A nanobody against a PqqD family protein

We began with a 118-residue nanobody, set against a PqqD family protein from an Anaerolineae bacterium. Every structure and binding outcome here was computed by a model, and none was measured in an assay.

The target sequence: MQATDTPRHSSQATHEMVGEEALVINLNSGSYYELNDTGARFWQLIDGQRTITDCARIIAADYEEVDIAEVEADLLELAAQFQAEGLIVI

The starting nanobody: EVQLVESGGGLVQPGGSLRLSCAASGYTVSKMETGWYRQAPGKGREFVAAIDRDGDLSYADSVKGRFTISRDNSKNTVYLQMNSLRAEDTAVYYCAAILGRRASMTYWGQGTQVTVSS

Predicted structure:
Amino acid sequence: MQATDTPRHSSQATHEMVGEEALVINLNSGSYYELNDTGARFWQLIDGQRTITDCARIIAADYEEVDIAEVEADLLELAAQFQAEGLIVI
Amino acid sequence: EVQLVESGGGLVQPGGSLRLSCAASGYTVSKMETGWYRQAPGKGREFVAAIDRDGDLSYADSVKGRFTISRDNSKNTVYLQMNSLRAEDTAVYYCAAILGRRASMTYWGQGTQVTVSS
């Protein structure tokens, strides 16, 4: 997973918003995953066109005194796990 | 794929002890926050204890001094040592793995029943 990748949702992943958080389900495995508000925002920014860096900049803009590099590192880790769980594709 | 398998639950008398295990695969327990939560019948799921990726420990007030969370990195396993058990500790205990800090994803185990009864 690279910061310049432009992931998109798998056609086998679905989600439901619960307030600002999300429940994501892999329809193939039946596994489910809870995302906090920032994780859910990242999930909704994934559109096959935004890079991971683009997502990090958008999310970092919502916070005071945040290091964009730290947000990007968090999103790279999370995107790698989304991919490993079959929730996104490159 | 992340998998969490809880074990060690059972029936125990008040004042007794149990040790719960959460065997993890698909992630390294030293790289994620791992915690224990519990749900009594008719109640919501409540936090019990957690160990974060830095090794810092957290406990709910109701279990402080009685429960100890620990991590064995060589076995990729997190433990909950429960001492001085009380009837109000009766619940299904869930292991949870939390990936990330600011943006996070939580995985849940299937749970293990703990029943404290005379």
């Amino acid at each position: 997973m690279q910061a310049t990748d432009t992931p998109r949702h798998s056609s086998q992943a679905t989600h439901e918003m619960v307030g600002e958080e999300a429940l994501v389900i892999n329809l193939n495995s039946g596994s489910y995953y809870e995302l906090n508000d920032t994780g859910a925002r990242f999930w909704q920014l994934i559109d096959g066109q935004r890079t991971i860096t683009d997502c990090a900049r958008i999310i970092a803009a919502d916070y005071e005194e945040v290091d964009i590099a730290e947000v990007e590192a968090d999103l790279l880790e999370l995107a790698a796990q989304f991919q490993a769980e079959g929730l996104i594709v490159i | 794929e992340v998998q969490l398998v809880e074990s060690g639950g059972g029936l125990v008398q008040p004042g007794g002890s149990l040790r719960l295990s959460c065997a993890a695969s698909g992630y390294t327990v030293s790289k994620m926050e791992t915690g224990w939560y519990r749900q009594a019948p008719g109640k919501g799921r409540e936090f019990v204890a957690a160990i974060d990726r830095d090794g810092d420990l957290s406990y709910a007030d109701s279990v402080k001094g009685r429960f100890t969370i620990s991590r064995d990195n060589s076995k990729n396993t997190v433990y909950l040592q429960m001492n001085s058990l009380r009837a109000e500790d009766t619940a299904v205990y869930y292991c949870a793995a939390i990936l990330g800090r600011r943006a996070s994803m939580t995985y849940w185990g299937q749970g293990t029943q703990v029943t404290v009864s005379s």

Residues are numbered sequentially along each chain, rather than by an antibody scheme. The nanobody leaned mostly on CDR3, whose S104 and T106 made backbone hydrogen bonds with the target's N36 and E34, along the edge of a strand. Between them, M105 reached into a largely hydrophobic pocket formed by target residues Y33, L35, L78, Q81 and F82. Nearby, the binder's A103 touched the target's T38, while L99 and Y107 rested against the helix carrying Q81. A script chose the swaps, and each mutant was built on and compared with the best design so far, which I'll call the reference.

1. The L99Q/A103F/Y107F mutant had a higher predicted affinity than the starting design and became the reference. Where alanine had reached only the target's T38, F103 also packed against I59, V71, D74 and L75. Q99 kept leucine's contact with the target's Q81 but let go of E77 and L78, and F107 kept tyrosine's packing without its hydrogen bond to Q81. The binder's R53 also lost a salt bridge to the target's E77. Covering a mostly nonpolar patch with an aromatic ring is a plausible source of the gain, though the three swaps came together.

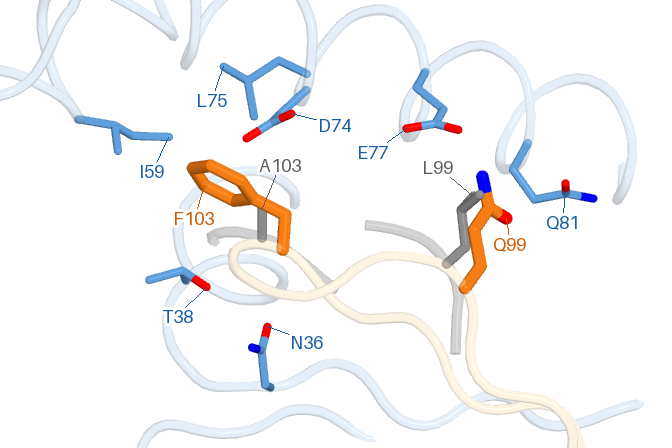
A103F and L99Q near target residues T38, I59, L75 and Q81, with old side chains gray, new ones orange and the target's residues blue. Each close-up shows one of several predicted models, with close polar atoms joined by dashes; the text follows the consensus of the predictions, so the two can differ.

2. Following S104F/M105I, the target was predicted to be bound less well than by the reference. F104 kept the backbone bonds to the target's N36 but lost serine's side-chain hydrogen bond. I105 stayed in the pocket, although this shorter, branched residue no longer reached Q81. Either loss could have mattered, and a new salt bridge from the binder's R101 to the target's D74 did not rescue the mutant.

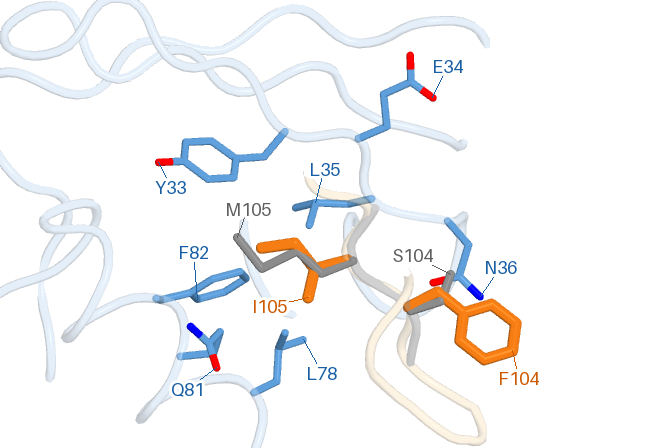
M105I and S104F beside target residues Y33, L35, N36, L78 and F82.

3. Adding S104N/M105W/T106R was expected to make binding far weaker. The model could not place this mutant with confidence, so there were no new contacts to read. Tryptophan may have been too bulky for methionine's pocket, but both strand-pairing neighbours changed as well.

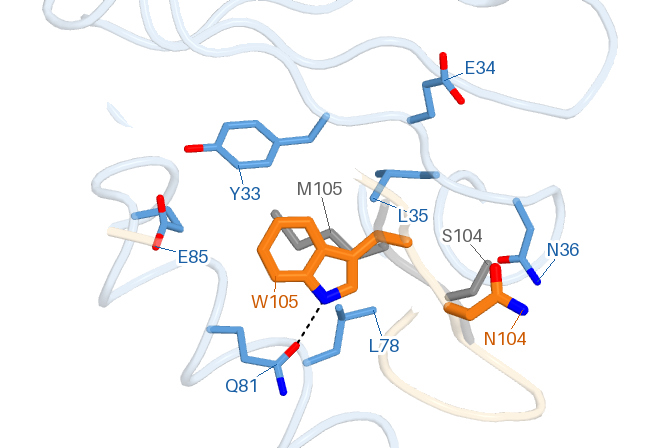
M105W and S104N with target residues Y33, L35, N36, L78 and Q81.

4. For M105K, predicted affinity fell far below that of the reference, and no reliable pose emerged. Here one swap was enough. Lysine is long and flexible like methionine, but it ends in a charge, and burying that among the target's L35, L78 and F82 would probably be costly.

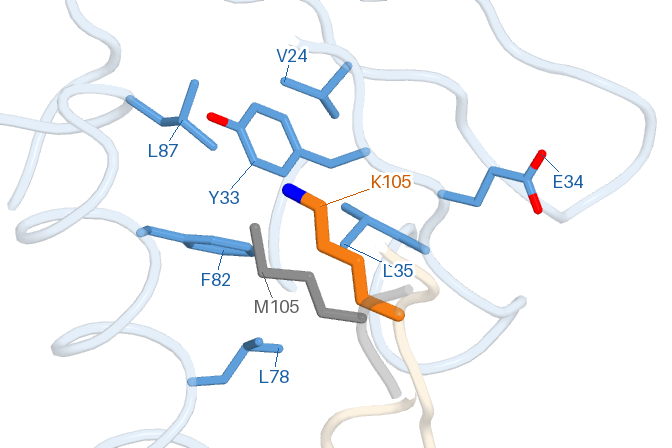
M105K, laid onto the earlier design's pose, among target residues Y33, L35, L78 and F82.

5. After R101Q/M105V, the model expected the target to be held less well. The binder's position 101 only grazed the target's N36, whether as arginine or glutamine. V105 still touched Y33, L35 and L78 but fell short of Q81 and F82. An underfilled pocket seems the likelier explanation, though valine was not tested alone.

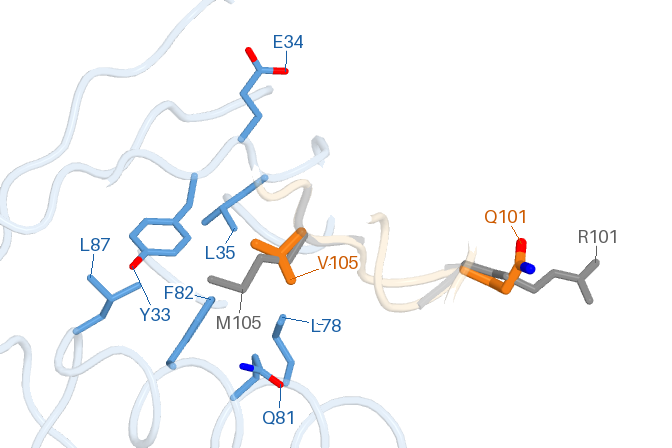
M105V and R101Q, shown with target residues Y33, L35, L78 and F82.

6. Introducing T34V/I98V tightened predicted binding, and this mutant became the reference. Neither binder position, 34 in CDR1 or 98 in CDR3, had a steady contact with the target before or after. The contacts therefore don't explain the gain, which might reflect how the nanobody supported its own loops.

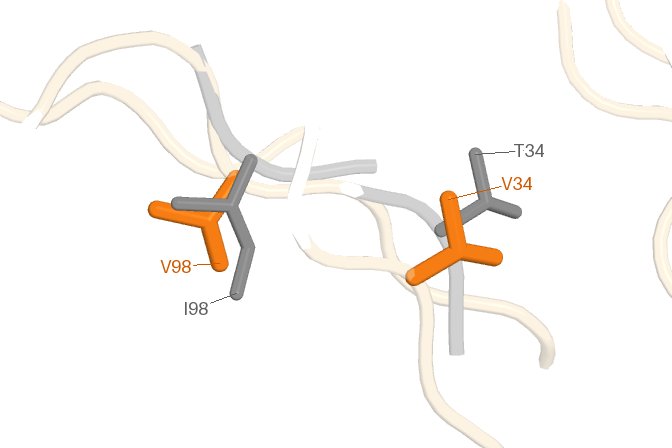
T34V and I98V, with no target residue close enough to be drawn.

7. The computed affinity of F103L/S104D/M105N was far lower than the reference's, and its pose was uncertain. The swaps shrank the ring that had covered the target's I59, V71 and L75, put a charge where serine had bonded to N36, and offered the hydrophobic pocket a short polar amide. Any of these could have contributed.

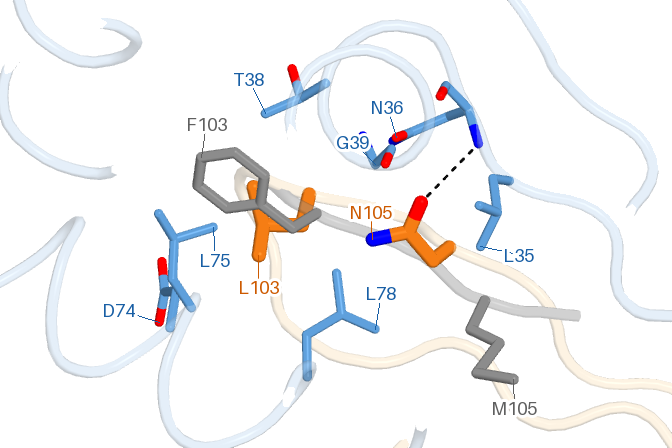
F103L and M105N near target residues L35, T38, L75 and L78.

8. With R102G/F103Y, the target was modelled as less well bound. G102 kept the backbone hydrogen bonds to the target's N36 and T38 but lost the salt bridge that arginine made with D74 in this reference. Y103 no longer touched V71, and the binder's framework R45 lost a hydrogen bond to the target's Y32. Perhaps the hydroxyl suited that nonpolar patch poorly, or glycine loosened the loop.

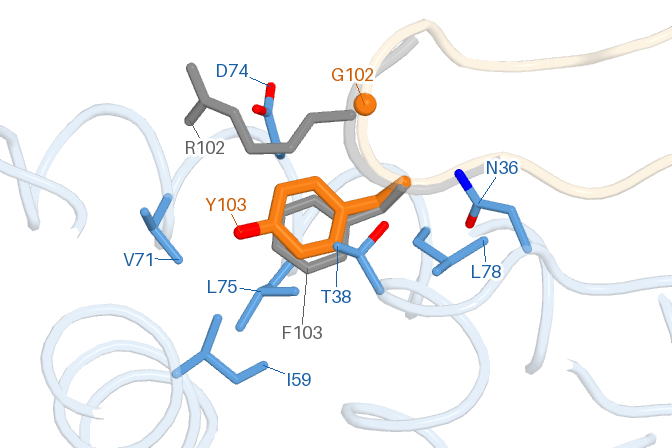
F103Y and R102G beside target residues N36, T38, I59, V71 and D74.

9. Adding Q99N/F103V/F107K weakened predicted binding. The shorter N99 lost the hydrogen bond that glutamine by now made to the target's Q81. V103 picked up L78 but gave up I59 and V71, and the binder's M105 lost its own contact with L78. K107 traded packing on Q81 for a salt bridge with the target's E85. New charge pairing apparently did not make up for what was lost.

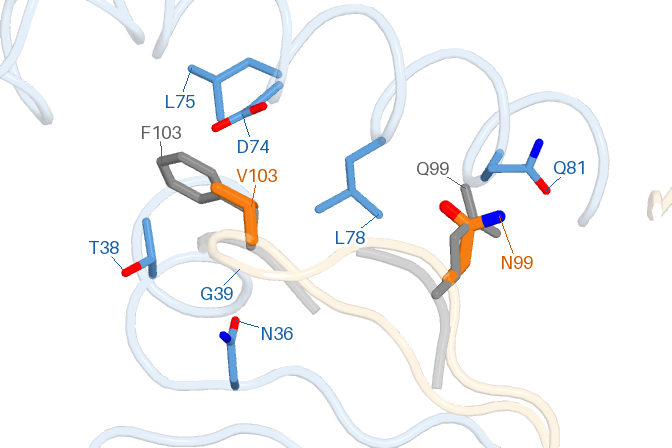
F103V and Q99N with target residues T38, D74, L75, L78 and Q81.

10. The R102E mutant had about the same predicted affinity as the reference, which stayed in place. Reversing the charge removed the salt bridge to the target's D74, while the backbone bonds to N36 and T38 survived. That suggests the bridge was worth little, as is common for ion pairs exposed to water.

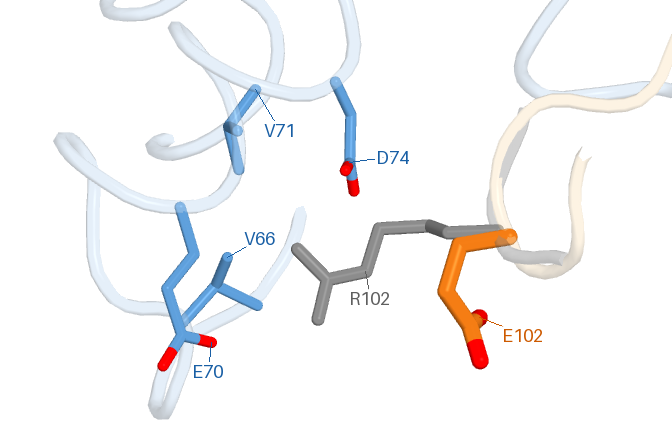
R102E near target residues V66, E70, V71 and D74.

11. Following S104G, the target was predicted to be bound about as well as before. Glycine lost serine's side-chain hydrogen bond and packing with the target's N36 but kept the backbone bonds, and the binder's F103 gained a contact with L78. The main chain seemed to do the work at this position.

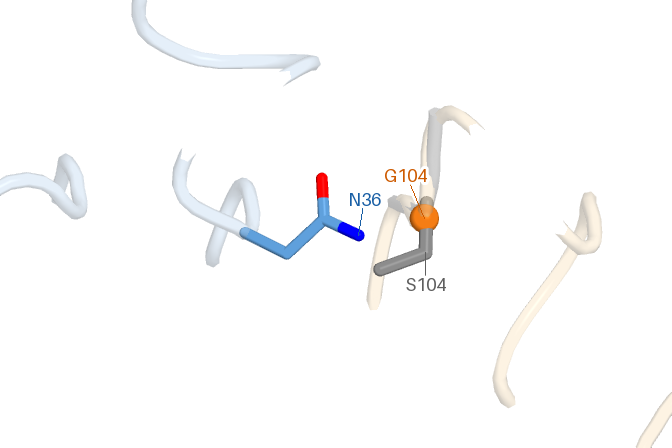
S104G beside the target's N36.

12. Adding Y27E/M105Q was expected to weaken binding greatly, and the model found no convincing pose. The binder's Y27, in CDR1, had made no steady target contact, whereas M105 had filled the pocket. Glutamine is close to methionine in size, so its polarity is the natural suspect, although the new charge at 27 can't be excluded.

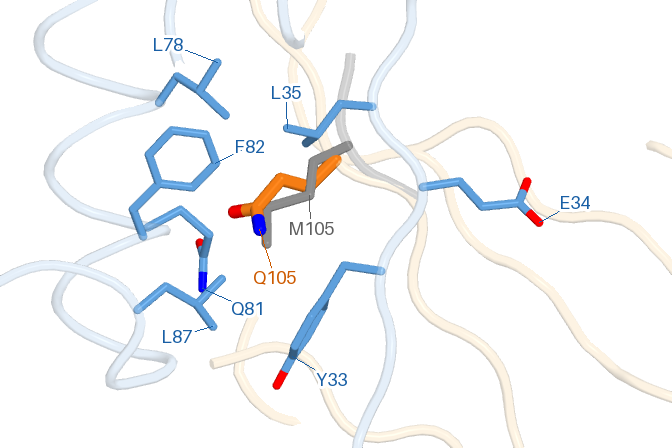
M105Q, laid onto the earlier design's pose, among target residues Y33, L35, L78 and F82.

13. For T106R, computed affinity was essentially unchanged, so we kept the reference. Arginine preserved the backbone pairing with the target's E34 and added a salt bridge to it, without apparent benefit. This also suggests that the trouble in mutant 3 involved its other swaps.

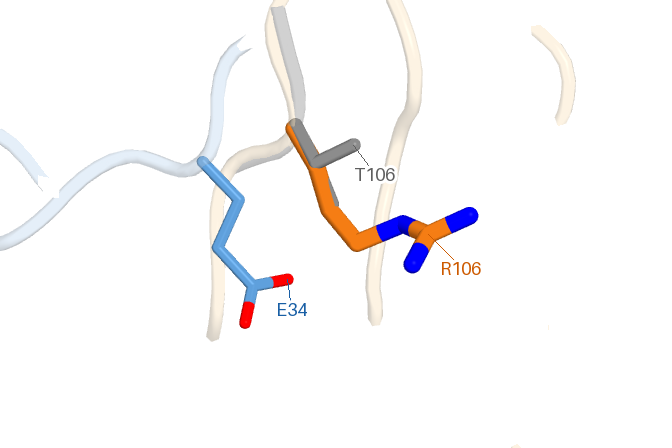
T106R beside the target's E34.

14. With T106F, the target was predicted to be bound far less well. The backbone bond to the target's E34 remained, and the binder's Q99 lost its hydrogen bond to Q81, which hardly explains so large a drop. Since long, flexible arginine was tolerated, a rigid nonpolar ring may have been a poor neighbour for the acidic E34.

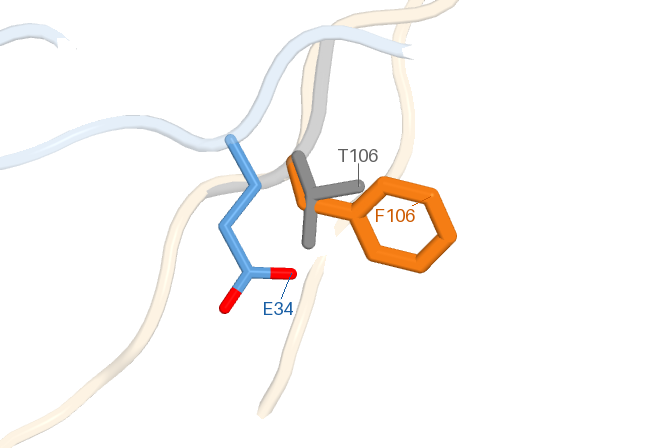
T106F beside the target's E34.

15. Introducing F103M/S104W/T106W made predicted binding much weaker and left no trustworthy pose. Methionine replaced the ring that had covered the target's helical patch, and tryptophans replaced the small residues pairing with N36 and E34. An aromatic at 106 echoed the previous mutant, but the blame can't be apportioned.

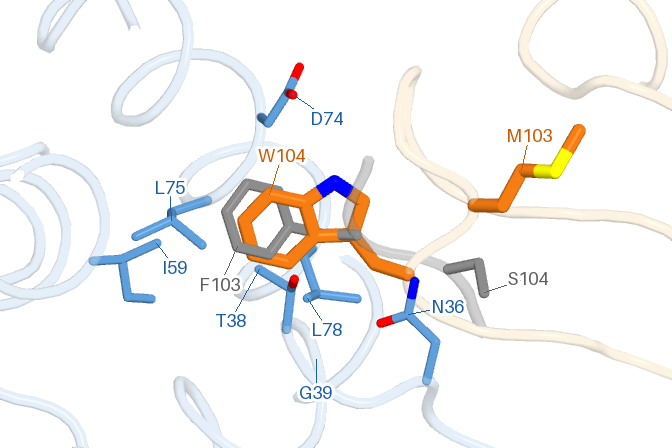
S104W and F103M near target residues N36, T38, I59 and L75.

16. The predicted affinity of R102K roughly matched that of the reference, which was retained. Lysine kept the positive charge and the backbone bonds to the target's N36 and T38, but made no salt bridge with D74. As with glutamate, losing that bridge seemed to cost little.

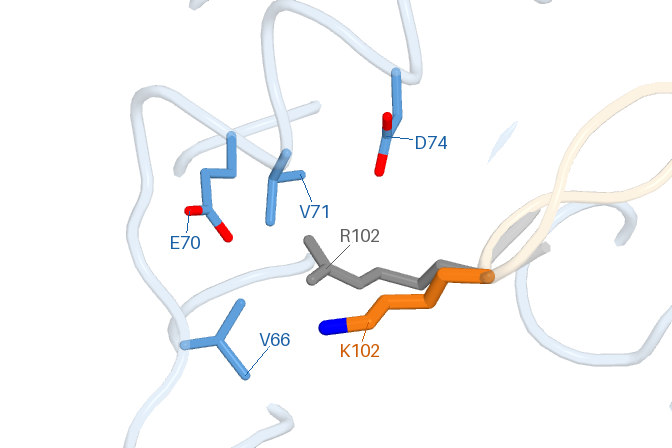
R102K near target residues V66, E70, V71 and D74.

17. After S104Q, the target was modelled as about equally well bound, and the reference stood. Glutamine packed against the target's N36 and kept the backbone bonds, without serine's side-chain hydrogen bond. Together with glycine, it suggested that this bond was dispensable, which shifts suspicion in mutant 2 toward M105I or the ring at 104.

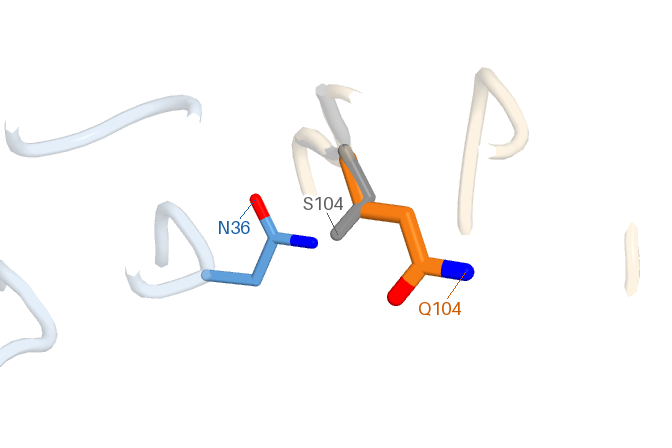
S104Q beside the target's N36.

18. Adding Y27R/T106N/F107H was expected to make binding far weaker, and no dependable pose was found. Histidine offered a smaller, more polar ring where F107 had packed against the target's Y33, Q81 and E85. Asparagine might have disturbed the pairing with E34, and arginine changed a CDR1 position with no steady target contact. Their effects can't be separated.

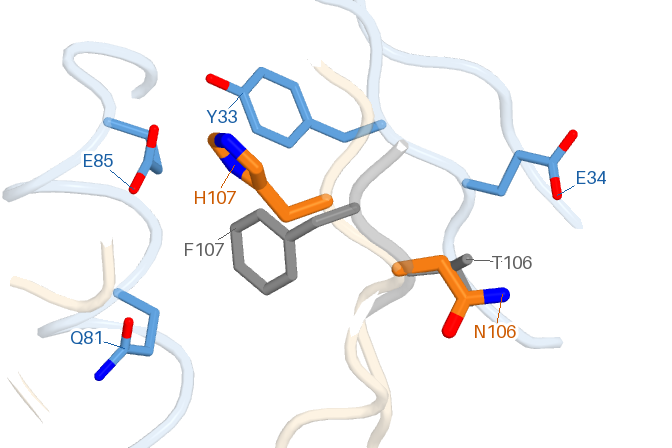
F107H and T106N with target residues Y33, E34, Q81 and E85.

19. The T28P mutant had a higher predicted affinity and became the reference. Neither threonine nor proline at this CDR1 position made steady contact with the target. Proline restricts the backbone and may have steadied the loop, but the contacts offer no explanation.

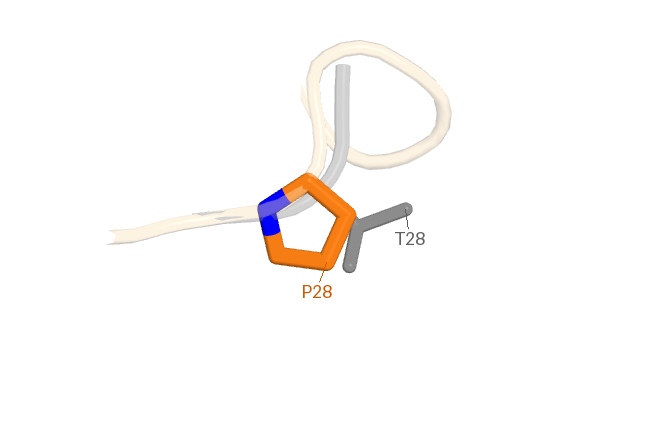
T28P, with no target residue close enough to be drawn.

That made mutant 19 the best design overall, carrying T28P/T34V/I98V/L99Q/A103F/Y107F. It had a confidently modelled interface and was predicted to bind far better than the starting nanobody.

The final sequence: EVQLVESGGGLVQPGGSLRLSCAASGYPVSKMEVGWYRQAPGKGREFVAAIDRDGDLSYADSVKGRFTISRDNSKNTVYLQMNSLRAEDTAVYYCAAVQGRRFSMTFWGQGTQVTVSS

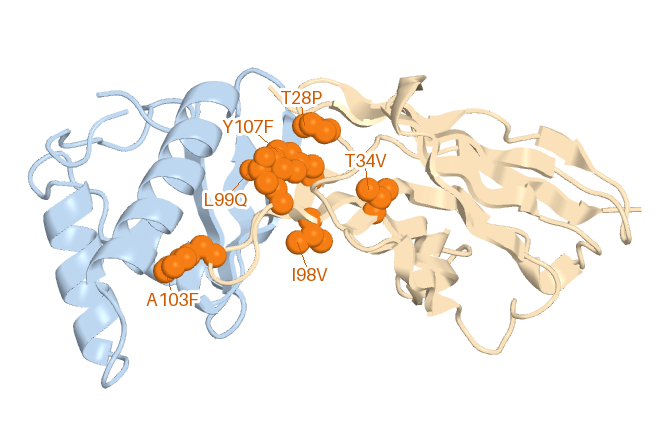
The whole final complex, with the target pale blue, the binder pale orange and the side chains that differ from the start as orange spheres.

So what does this target want from a binder? The predictions favored a CDR3 whose backbone, at 102, 104 and 106, hydrogen-bonded to the target's T38, N36 and E34, with hydrophobic side chains anchoring it in between. Methionine was preferred at 105, in the pocket lined by the target's Y33, L35, L78 and F82. Phenylalanine was favored at 103, over I59, V71 and L75, although its alternatives were only tried in combination. The best design also set F107 against the target's Y33, Q81 and E85, and Q99 against Q81.

The backbone-bonding positions allowed more freedom: arginine, lysine or glutamate at 102, serine, glycine or glutamine at 104, and threonine or arginine at 106. Salt bridges there brought no evident predicted benefit, whereas T34V/I98V and T28P helped without steady target contact. The predictions argued most clearly against lysine at 105 and phenylalanine at 106 and, less directly, against polar, branched or very bulky replacements for the methionine.